# Tuning an antibody against arsenate reductase

The target is an arsenate reductase from Bacteroidota, or possibly one domain of it. The site is a mostly helical surface with adjoining loops, and the binder is an antibody Fv.

Target sequence: MAQIETSNRQITLYCIENSNRAKQTLVYAKALGVPVLTIDISKTPITGSQIFEIANRLGMEIKDLIYRDNDVFNSKSEPINLEALNLSSEDWIKMIQKNPEILKQPIAIRGDKTILVVTPTDILQL

Starting design: VH: QVQLVQSGAEVKKPGASVKVSCKAFGYTFTNDGMHWVRQAPGQGLEWVGWIIPVRGKTNYAQKFQGRVTMTRDTSISTAYMELSRLRSDDTAVYYCARETSDTGDAIAIAYWGQGTMVTVSS VL: DIQMTQSPSSVSASVGDRVTIACRASQSIDGLLNWYQQRPGKAPQLLIYAASRLASGVPSRFSGSGSGTDFTLTINSLQPEDFATYYCQQQDNLPYTFGGGTKLEIK

Predicted starting complex, target first:
Amino acid sequence: MAQIETSNRQITLYCIENSNRAKQTLVYAKALGVPVLTIDISKTPITGSQIFEIANRLGMEIKDLIYRDNDVFNSKSEPINLEALNLSSEDWIKMIQKNPEILKQPIAIRGDKTILVVTPTDILQL
Amino acid sequence: QVQLVQSGAEVKKPGASVKVSCKAFGYTFTNDGMHWVRQAPGQGLEWVGWIIPVRGKTNYAQKFQGRVTMTRDTSISTAYMELSRLRSDDTAVYYCARETSDTGDAIAIAYWGQGTMVTVSS
Amino acid sequence: DIQMTQSPSSVSASVGDRVTIACRASQSIDGLLNWYQQRPGKAPQLLIYAASRLASGVPSRFSGSGSGTDFTLTINSLQPEDFATYYCQQQDNLPYTFGGGTKLEIK
């Protein structure tokens, strides 16, 4: 079982590292002198146990951690309409692992506090 | 409507200091960064540094490190930039400029003050 | 520091023309590039952020494109009020840096 690493002395950031929001979040963290451990979910697939723990920490269900307006394609290169899709948690996890950009991110963790970074300045809450 | 109003023009001698103020109207002084950008006559834009008003944390371009101090007074929604040991090549218009958090997944410098001309001459 | 190089330094064009301005970063900045318009005697104004997103109130004749190191600003159907200097600016890393500017003159 994978564990979420956490420390009061650093932020753990689950993100797509080259995304605008993640990079700007890092600029704010660096400007404040807070160390950040980044985990690029496009390079290191997030596990189901990690997604479930993150959802619990946020007080959210996995289905609510999805960017519903993203473009996702099936194996035949046909678009999948995320807006109306109703999947099990396990199927959402598989979809996130294959299409990490659909996970709402960055997710920032410091000690017992976990936040979804909607705007890069949200990092200042930690 | 968001508005940044800067203090008036300054004429200084080499070696002096100048302190420019930037008062914010129409929004709560927030976590968004307040930038200072200068423009020498006929030249381009140069980033001087920024302050995060709620935290008071600063970051300066290396060129200005040791000569610039950025502060704020959150009770009156005012940011300040002080530049010391002035030289003639510090002659420029100095702008304060606010980031906006309203751009969603990116922050951008969106609101600019009118600029403060600082002239350094002997 | 990330250096931003703009070209051309100036351009003359007529009303109705299509104008393209280039900006190159000394290293990848992904999509973290902004464009500003500065009219004579005025403060800069945000035109485009995140390489391609129009700022509020900006006419649709303005567009931005690019990723990595190479970026363009395009003005379709140039209008008289577009006479200005245009600056790109990276916000991938501190210190933030600006391009040298492109002065657009209307014939």
């Amino acid at each position: 079982m994978a564990q979420i690493e956490t420390s009061n002395r650093q932020i753990t950031l689950y993100c797509i590292e080259n995304s605008n929001r993640a990079k700007q979040t890092l600029v704010y963290a660096k400007a404040l002198g807070v160390p950040v451990l980044t985990i690029d979910i496009s390079k290191t697939p997030i596990t189901g146990s990690q997604i479930f723990e993150i959802a619990n920490r946020l007080g959210m269900e996995i289905k609510d951690l999805i960017y519903r307006d993203n473009d996702v394609f099936n194996s035949k290169s046909e678009p999948i309409n995320l807006e109306a899709l109703n999947l099990s948690s396990e199927d959402w996890i598989k979809m996130i692992q294959k299409n990490p950009e659909i996970l709402k991110q960055p997710i920032a963790i410091r000690g017992d506090k976990t936040i979804l970074v909607v705007t890069p300045t949200d990092i200042l809450q930690l | 409507q968001v508005q940044l109003v800067q203090s008036g023009a300054e004429v200084k001698k080499p070696g002096a200091s100048v302190k420019v103020s930037c008062k914010a109207f129409g929004y709560t002084f927030t976590n968004d960064g307040m930038h200072w950008v200068r423009q020498a006559p006929g030249q381009g834009l140069e980033w001087v540094g920024w302050i995060i008003p709620v935290r008071g944390k600063t970051n300066y371009a290396q060129k200005f490190q040791g000569r610039v101090t950025m502060t704020r007074d959150t009770s009156i929604s005012t940011a300040y930039m002080e530049l010391s040991r002035l030289r003639s090549d510090d002659t420029a218009v100095y702008y304060c400029a606010r980031e906006t958090s309203d751009t969603g997944d990116a922050i951008a410098i969106a609101y600019w003050g009118q600029g403060t001309m600082v002239t350094v001459s002997s | 520091d990330i250096q931003m190089t703009q070209s051309p330094s100036s351009v003359s064009a007529s009303v109705g023309d299509r104008v393209t301005i280039a900006c190159r970063a000394s290293q990848s900045i992904d999509g973290l590039l902004n464009w500003y318009q500065q009219r004579p005697g005025k403060a800069p104004q945000l035109l485009i952020y995140a390489a391609s997103r129009l700022a509020s109130g900006v006419p649709s004749r303005f567009s931005g494109s690019g990723s990595g190191t190479d970026f363009t600003l395009t003005i379709n159907s140039l209008q008289p009020e577009d006479f200005a200097t245009y600056y790109c600016q990276q916000q991938d890393n501190l210190p933030y840096t600006f391009g040298g500017g492109t002065k657009l003159e209307i014939k």

The site spans two stretches of the target, N18 to L32 and V118 to L124. Binder residues are labelled VH or VL and numbered sequentially along each chain, with no antibody numbering scheme. All structures and binding outcomes here are computed predictions, not measurements.

Each variant is compared with the working design, the best one so far.

## 1. VL D30->Y and VL Q91->Y

VL D30 forms a salt bridge with target K23, and VL Q91 has a backbone hydrogen bond to target Q24. For this pair, predicted binding is lower. The variant cannot be placed reliably and is dropped. Losing the charge pair may contribute.

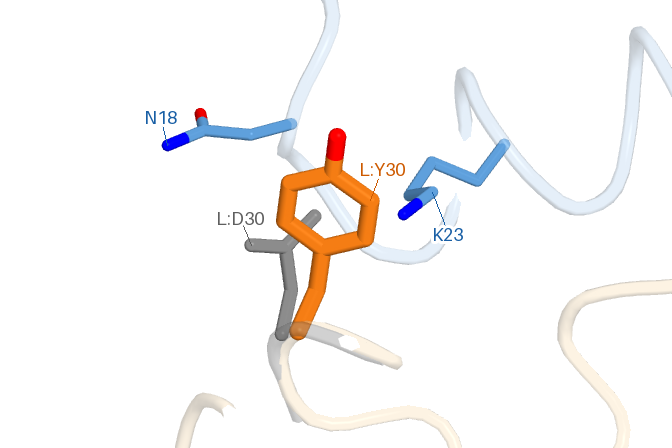
VL D30->Y overlaid on the earlier pose near target N18 and K23, with the old side chain gray, the new one orange and target residues blue. In every panel, a dashed line is a polar contact in that particular model; a bond that most other predictions lack is treated as absent in the text.

## 2. VH D105->E

VH D105 rests against target R21, and their backbones share a hydrogen bond. Modelled in complex, the variant seems no different as a binder. Glutamate keeps the contact without that bond, suggesting that either acid fits. D105 stays.

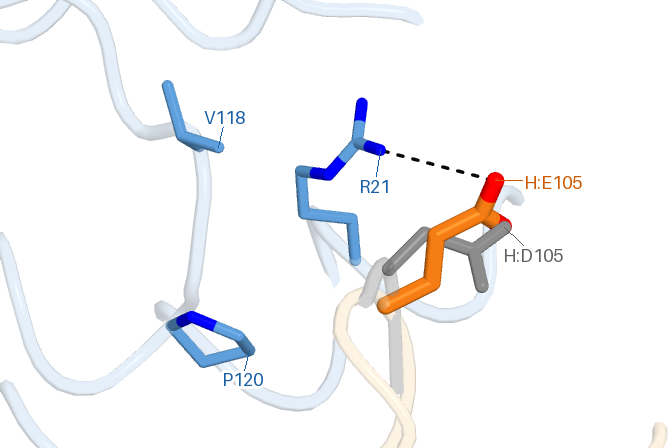
VH D105->E beside target R21, V118 and P120.

## 3. VL D92->Q

VL D92 also forms a salt bridge with target K23. If this swap is made, binding is likely to be poorer. No dependable pose emerges, but neutral glutamine presumably cannot replace the acid's attraction to lysine. D92 stays.

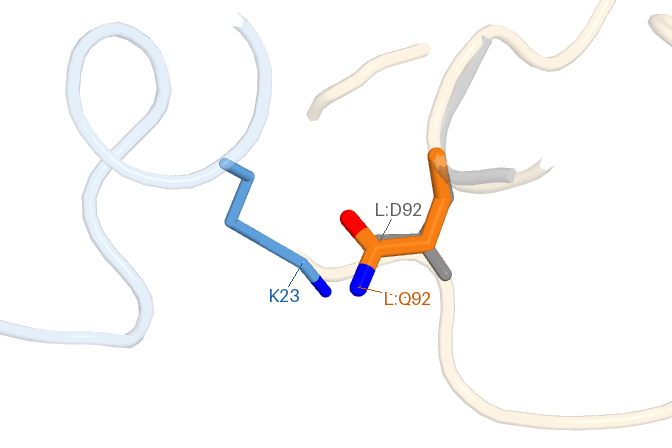
VL D92->Q overlaid on the earlier pose beside target K23.

## 4. VH G104->I

VH G104 grazes target V118, T119 and P120. Isoleucine here is expected to lower affinity. Its contacts are uncertain, though a side chain that branches beside the backbone may restrict the loop. Glycine remains.

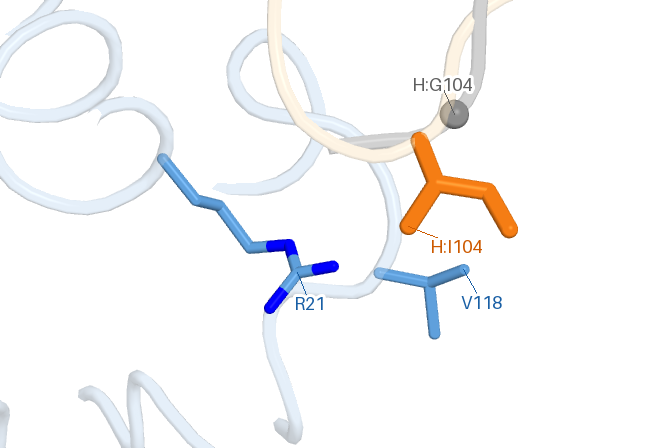
VH G104->I near target R21 and V118.

## 5. VH S101->I and VL L94->R

VH S101 brushes target T119, while VL L94 sits against target V27. Introduced together, these swaps are predicted to impair binding severely. The pose is unresolved, and neither is kept. A charge facing nonpolar valine is a plausible cost, but either swap could be responsible.

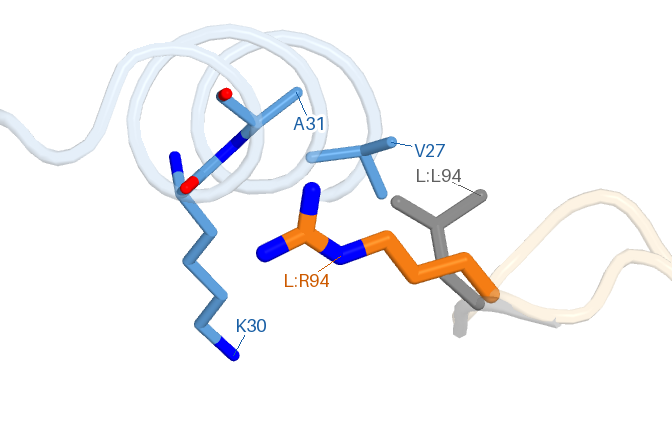
VL L94->R overlaid on the earlier pose near target V27, K30 and A31.

## 6. VH K57->A

VH K57, in CDR-H2, lies against target L32. The predicted verdict on binding is improved, and the variant becomes the working design.

Alanine still reaches target L32, so a small nonpolar group may suit that leucine better than a long, charged one. Elsewhere, target Q24 loses contact with VL Q91 and gains a backbone hydrogen bond with VH I107.

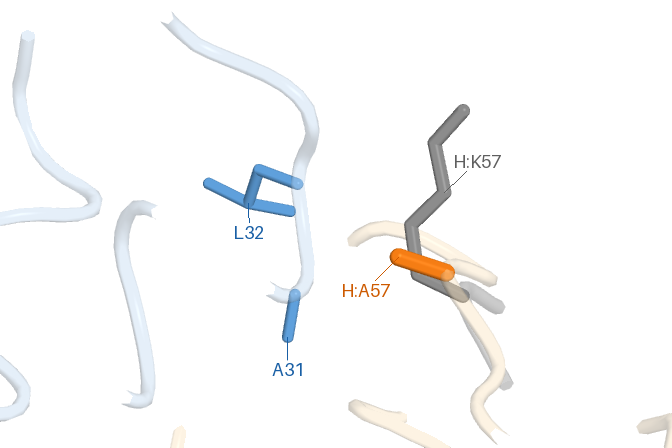
VH K57->A beside target A31 and L32.

## 7. VH D32->M and VH G33->R

VH D32 lightly contacts target Y28 and T121, and the backbone of VH G33 hydrogen-bonds to that tyrosine. For this pair, predicted binding is much lower. With no trustworthy pose, crowding of Y28 is only a guess. Both swaps are dropped.

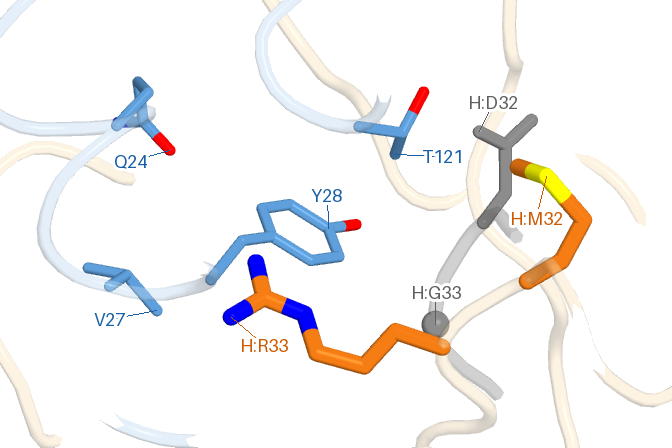
VH D32->M and VH G33->R near target Q24, V27, Y28 and T121.

## 8. VH R55->W and VL G31->H

VH R55 touches target L32 and hydrogen-bonds to the backbone of target L124, while VL G31 skims target N20. The modelled variant appears to be a far weaker binder. It has no reliable placement to explain the loss, and neither swap is kept.

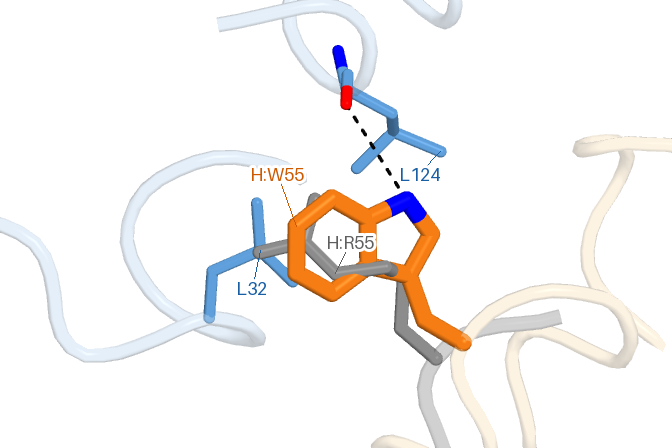
VH R55->W near target L32 and L124.

## 9. VL G31->D

VL G31, at the fringe of target N20, now changes alone. With aspartate here, binding is likely to be poorer.

The acid forms a salt bridge with target K23, but VH R55 and VH N59 lose contact with target L32 and A31, respectively. The hydrogen bond to target Q24 also returns from VH I107 to VL Q91. These shifts may outweigh the added charge pair. Glycine stays.

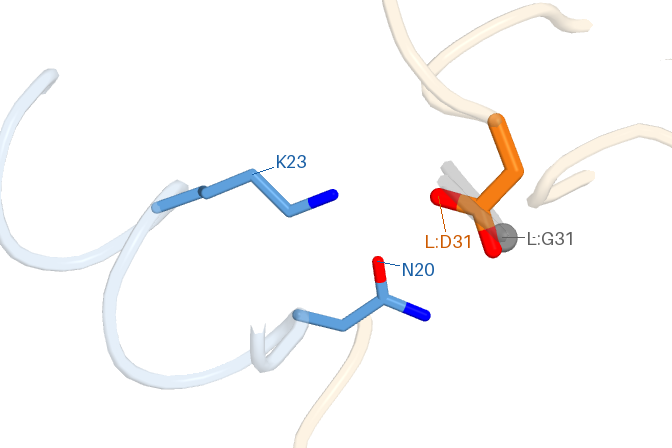
VL G31->D beside target N20 and K23.

## 10. VL L94->W

VL L94 makes a nonpolar contact with target V27. Tryptophan is expected to lower affinity sharply. The geometry is uncertain, but the large ring may not fit where leucine does, despite also being hydrophobic. Leucine remains.

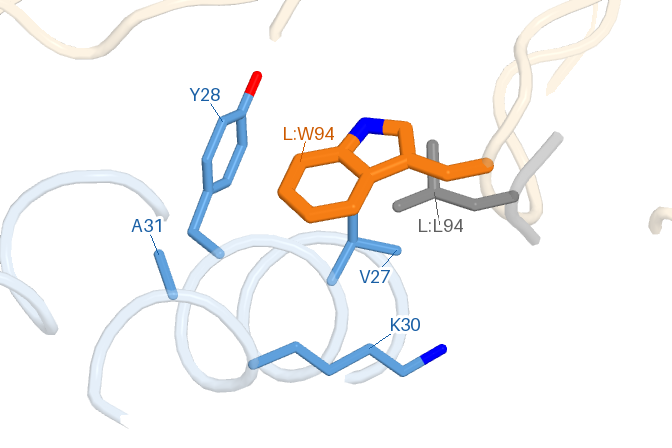
VL L94->W near target V27, Y28, K30 and A31.

## 11. VH S101->Y and VL Y96->W

VH S101 just reaches target T119, and VL Y96 leans on target V27. Together, the swaps are predicted to impair binding greatly. No clear pose results, and both are discarded. Extra bulk at either position could be the cause.

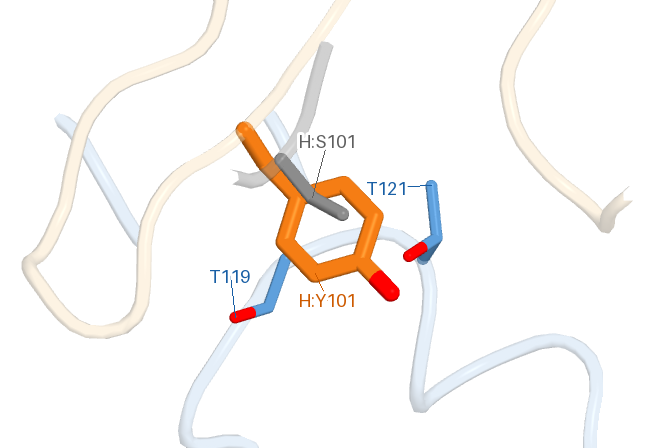
VH S101->Y overlaid on the earlier pose near target T119 and T121.

## 12. VH G33->W

VH G33 hydrogen-bonds through its backbone to target Y28. Here the computed verdict is much worse binding. The complex cannot be modelled with confidence, but glycine probably allows a close approach that a large side chain blocks, which also fits variant 7. G33 stays.

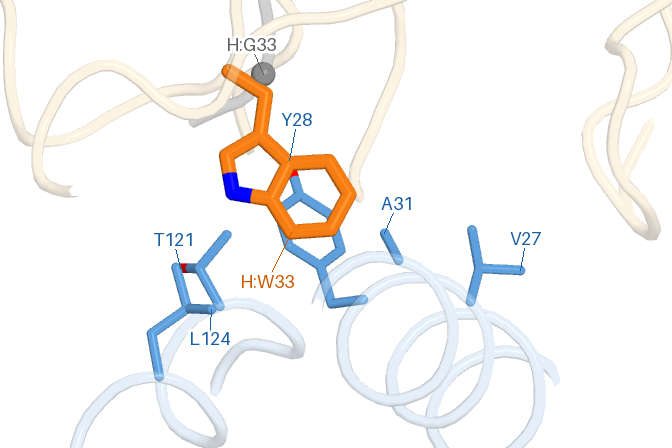
VH G33->W overlaid on the earlier pose near target V27, Y28 and L124.

## 13. VH R55->L and VL L32->S

VH R55 meets target L32 and the backbone of target L124, while VL L32 lies across target N20, K23 and Q24. For this pair, predicted binding is higher, and both swaps enter the working design.

VH L55 nestles among target A31, L32 and L124, and VL S32 hydrogen-bonds to target N20. Nearby, VL I29 gains a backbone hydrogen bond to target K23, although some other contacts with target A31 and V27 disappear. Each new residue seems to match the polarity of its surroundings, but their contributions cannot be separated.

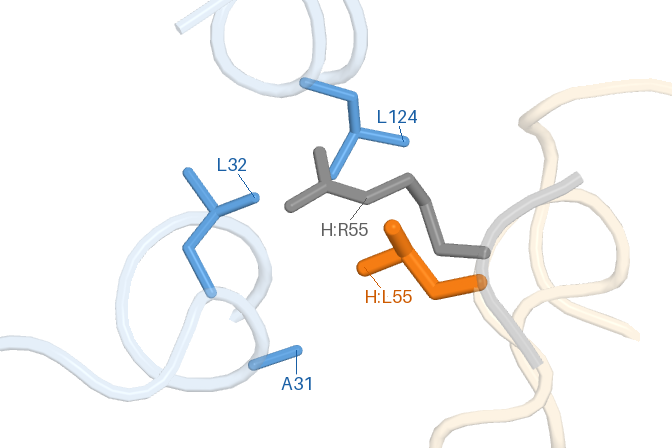
VH R55->L beside target A31, L32 and L124.

## 14. VL G31->L

VL G31 still makes only glancing contact with target N20. In the model, the variant seems to bind about as well. Leucine likewise only grazes N20, apparently adding little, and VL D30 loses some contact with target K23. The swap is not kept.

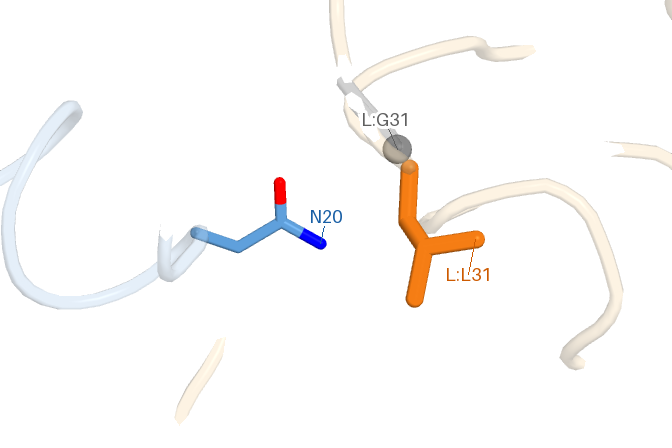
VL G31->L near target N20.

## 15. VH S101->N and VH A106->E

In CDR-H3, VH S101 brushes target T119 and T121, and VH A106 skims target N20 and Q24. If both swaps are made, binding is likely to be better, so both are carried forward.

VH N101 settles against target T119, while VH E106 touches and hydrogen-bonds to target N20. The longer polar side chains appear to close small gaps, though either could supply most of the gain.

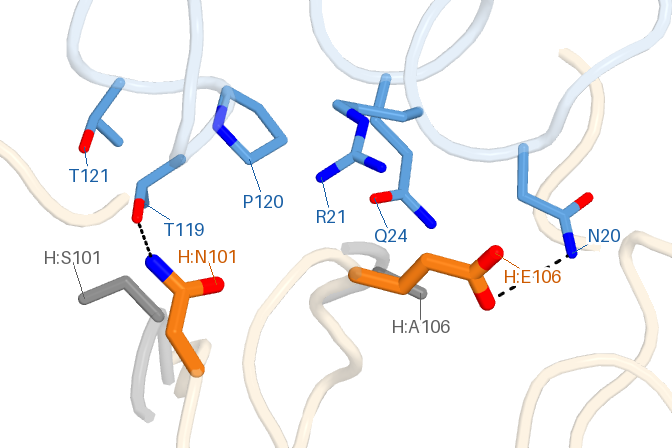
VH S101->N and VH A106->E near target N20, Q24, T119 and T121.

## 16. VH G104->Q

VH G104 now sits at the edge of target T119. Glutamine is expected to leave affinity about intact. It adds a backbone hydrogen bond to T119 without evident benefit. Unlike the isoleucine tried in the starting design, it does not branch near the backbone, which may explain the tolerance. Glycine stays.

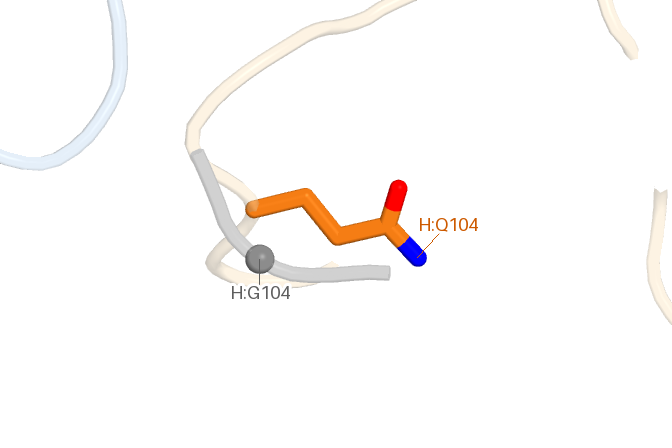
VH G104->Q, with no target residue close enough to draw.

## 17. VH D32->H and VL S32->L

VH D32 grazes target Y28 and T121, while VL S32 hydrogen-bonds to target N20 and K23. Introduced together, these swaps are predicted to impair binding.

Histidine stays peripheral, and the restored leucine trades serine's hydrogen bonds for packing against target N20, K23 and Q24. VL I29 loses its bond to target K23, and VH N31 loses contact with target T121 and L124. Losses on either chain could matter, and neither swap is kept.

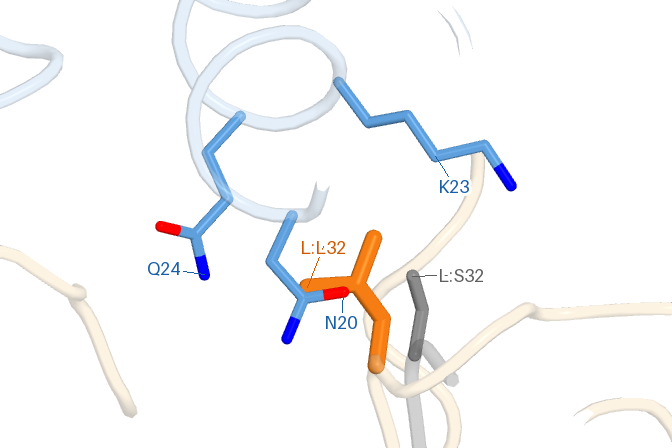
VL S32->L beside target N20, K23 and Q24.

## The final design

Variant 15 is the best overall and is predicted to bind far better than the start. It carries VH R55->L, K57->A, S101->N and A106->E, plus VL L32->S.

Final sequence: VH: QVQLVQSGAEVKKPGASVKVSCKAFGYTFTNDGMHWVRQAPGQGLEWVGWIIPVLGATNYAQKFQGRVTMTRDTSISTAYMELSRLRSDDTAVYYCARETNDTGDEIAIAYWGQGTMVTVSS VL: DIQMTQSPSSVSASVGDRVTIACRASQSIDGSLNWYQQRPGKAPQLLIYAASRLASGVPSRFSGSGSGTDFTLTINSLQPEDFATYYCQQQDNLPYTFGGGTKLEIK

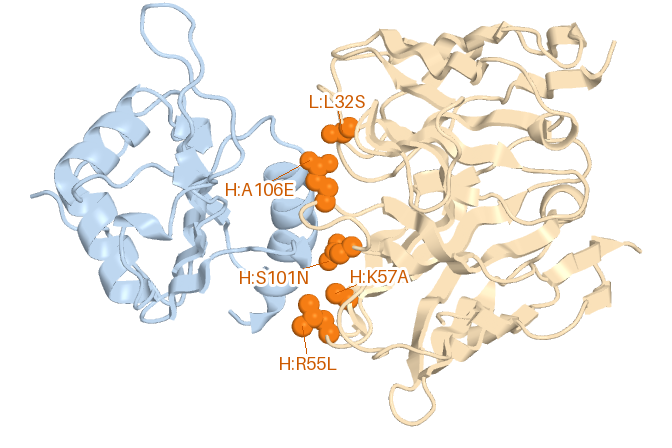
The final complex, with the target pale blue, the binder pale orange and side chains that differ from the start as orange spheres.

## What this target wants

On the nonpolar patch of target V27, A31, L32 and L124, the predictions favor modest aliphatic side chains: VH L55, VH A57 and VL L94. Beside target Y28 they favor glycine at VH 33. VH W50, I52, E99 and I107 also surround that ring, though no variant tests them.

On the polar side, they favor keeping acids at VL 30 and VL 92 for target K23, and at VH 105 for target R21. They also favor hydrogen-bonding partners for target N20 (VL S32 and VH E106) and VH N101 against target T119. Support for VH L55, N101 and E106 and for VL D30 and S32 comes only from paired swaps.

The predictions argue against bulky residues at VH 33 and VL 94, isoleucine at VH 104, and another acid at VL 31. A new salt bridge or hydrogen bond is best judged alongside what happens across the rest of the interface.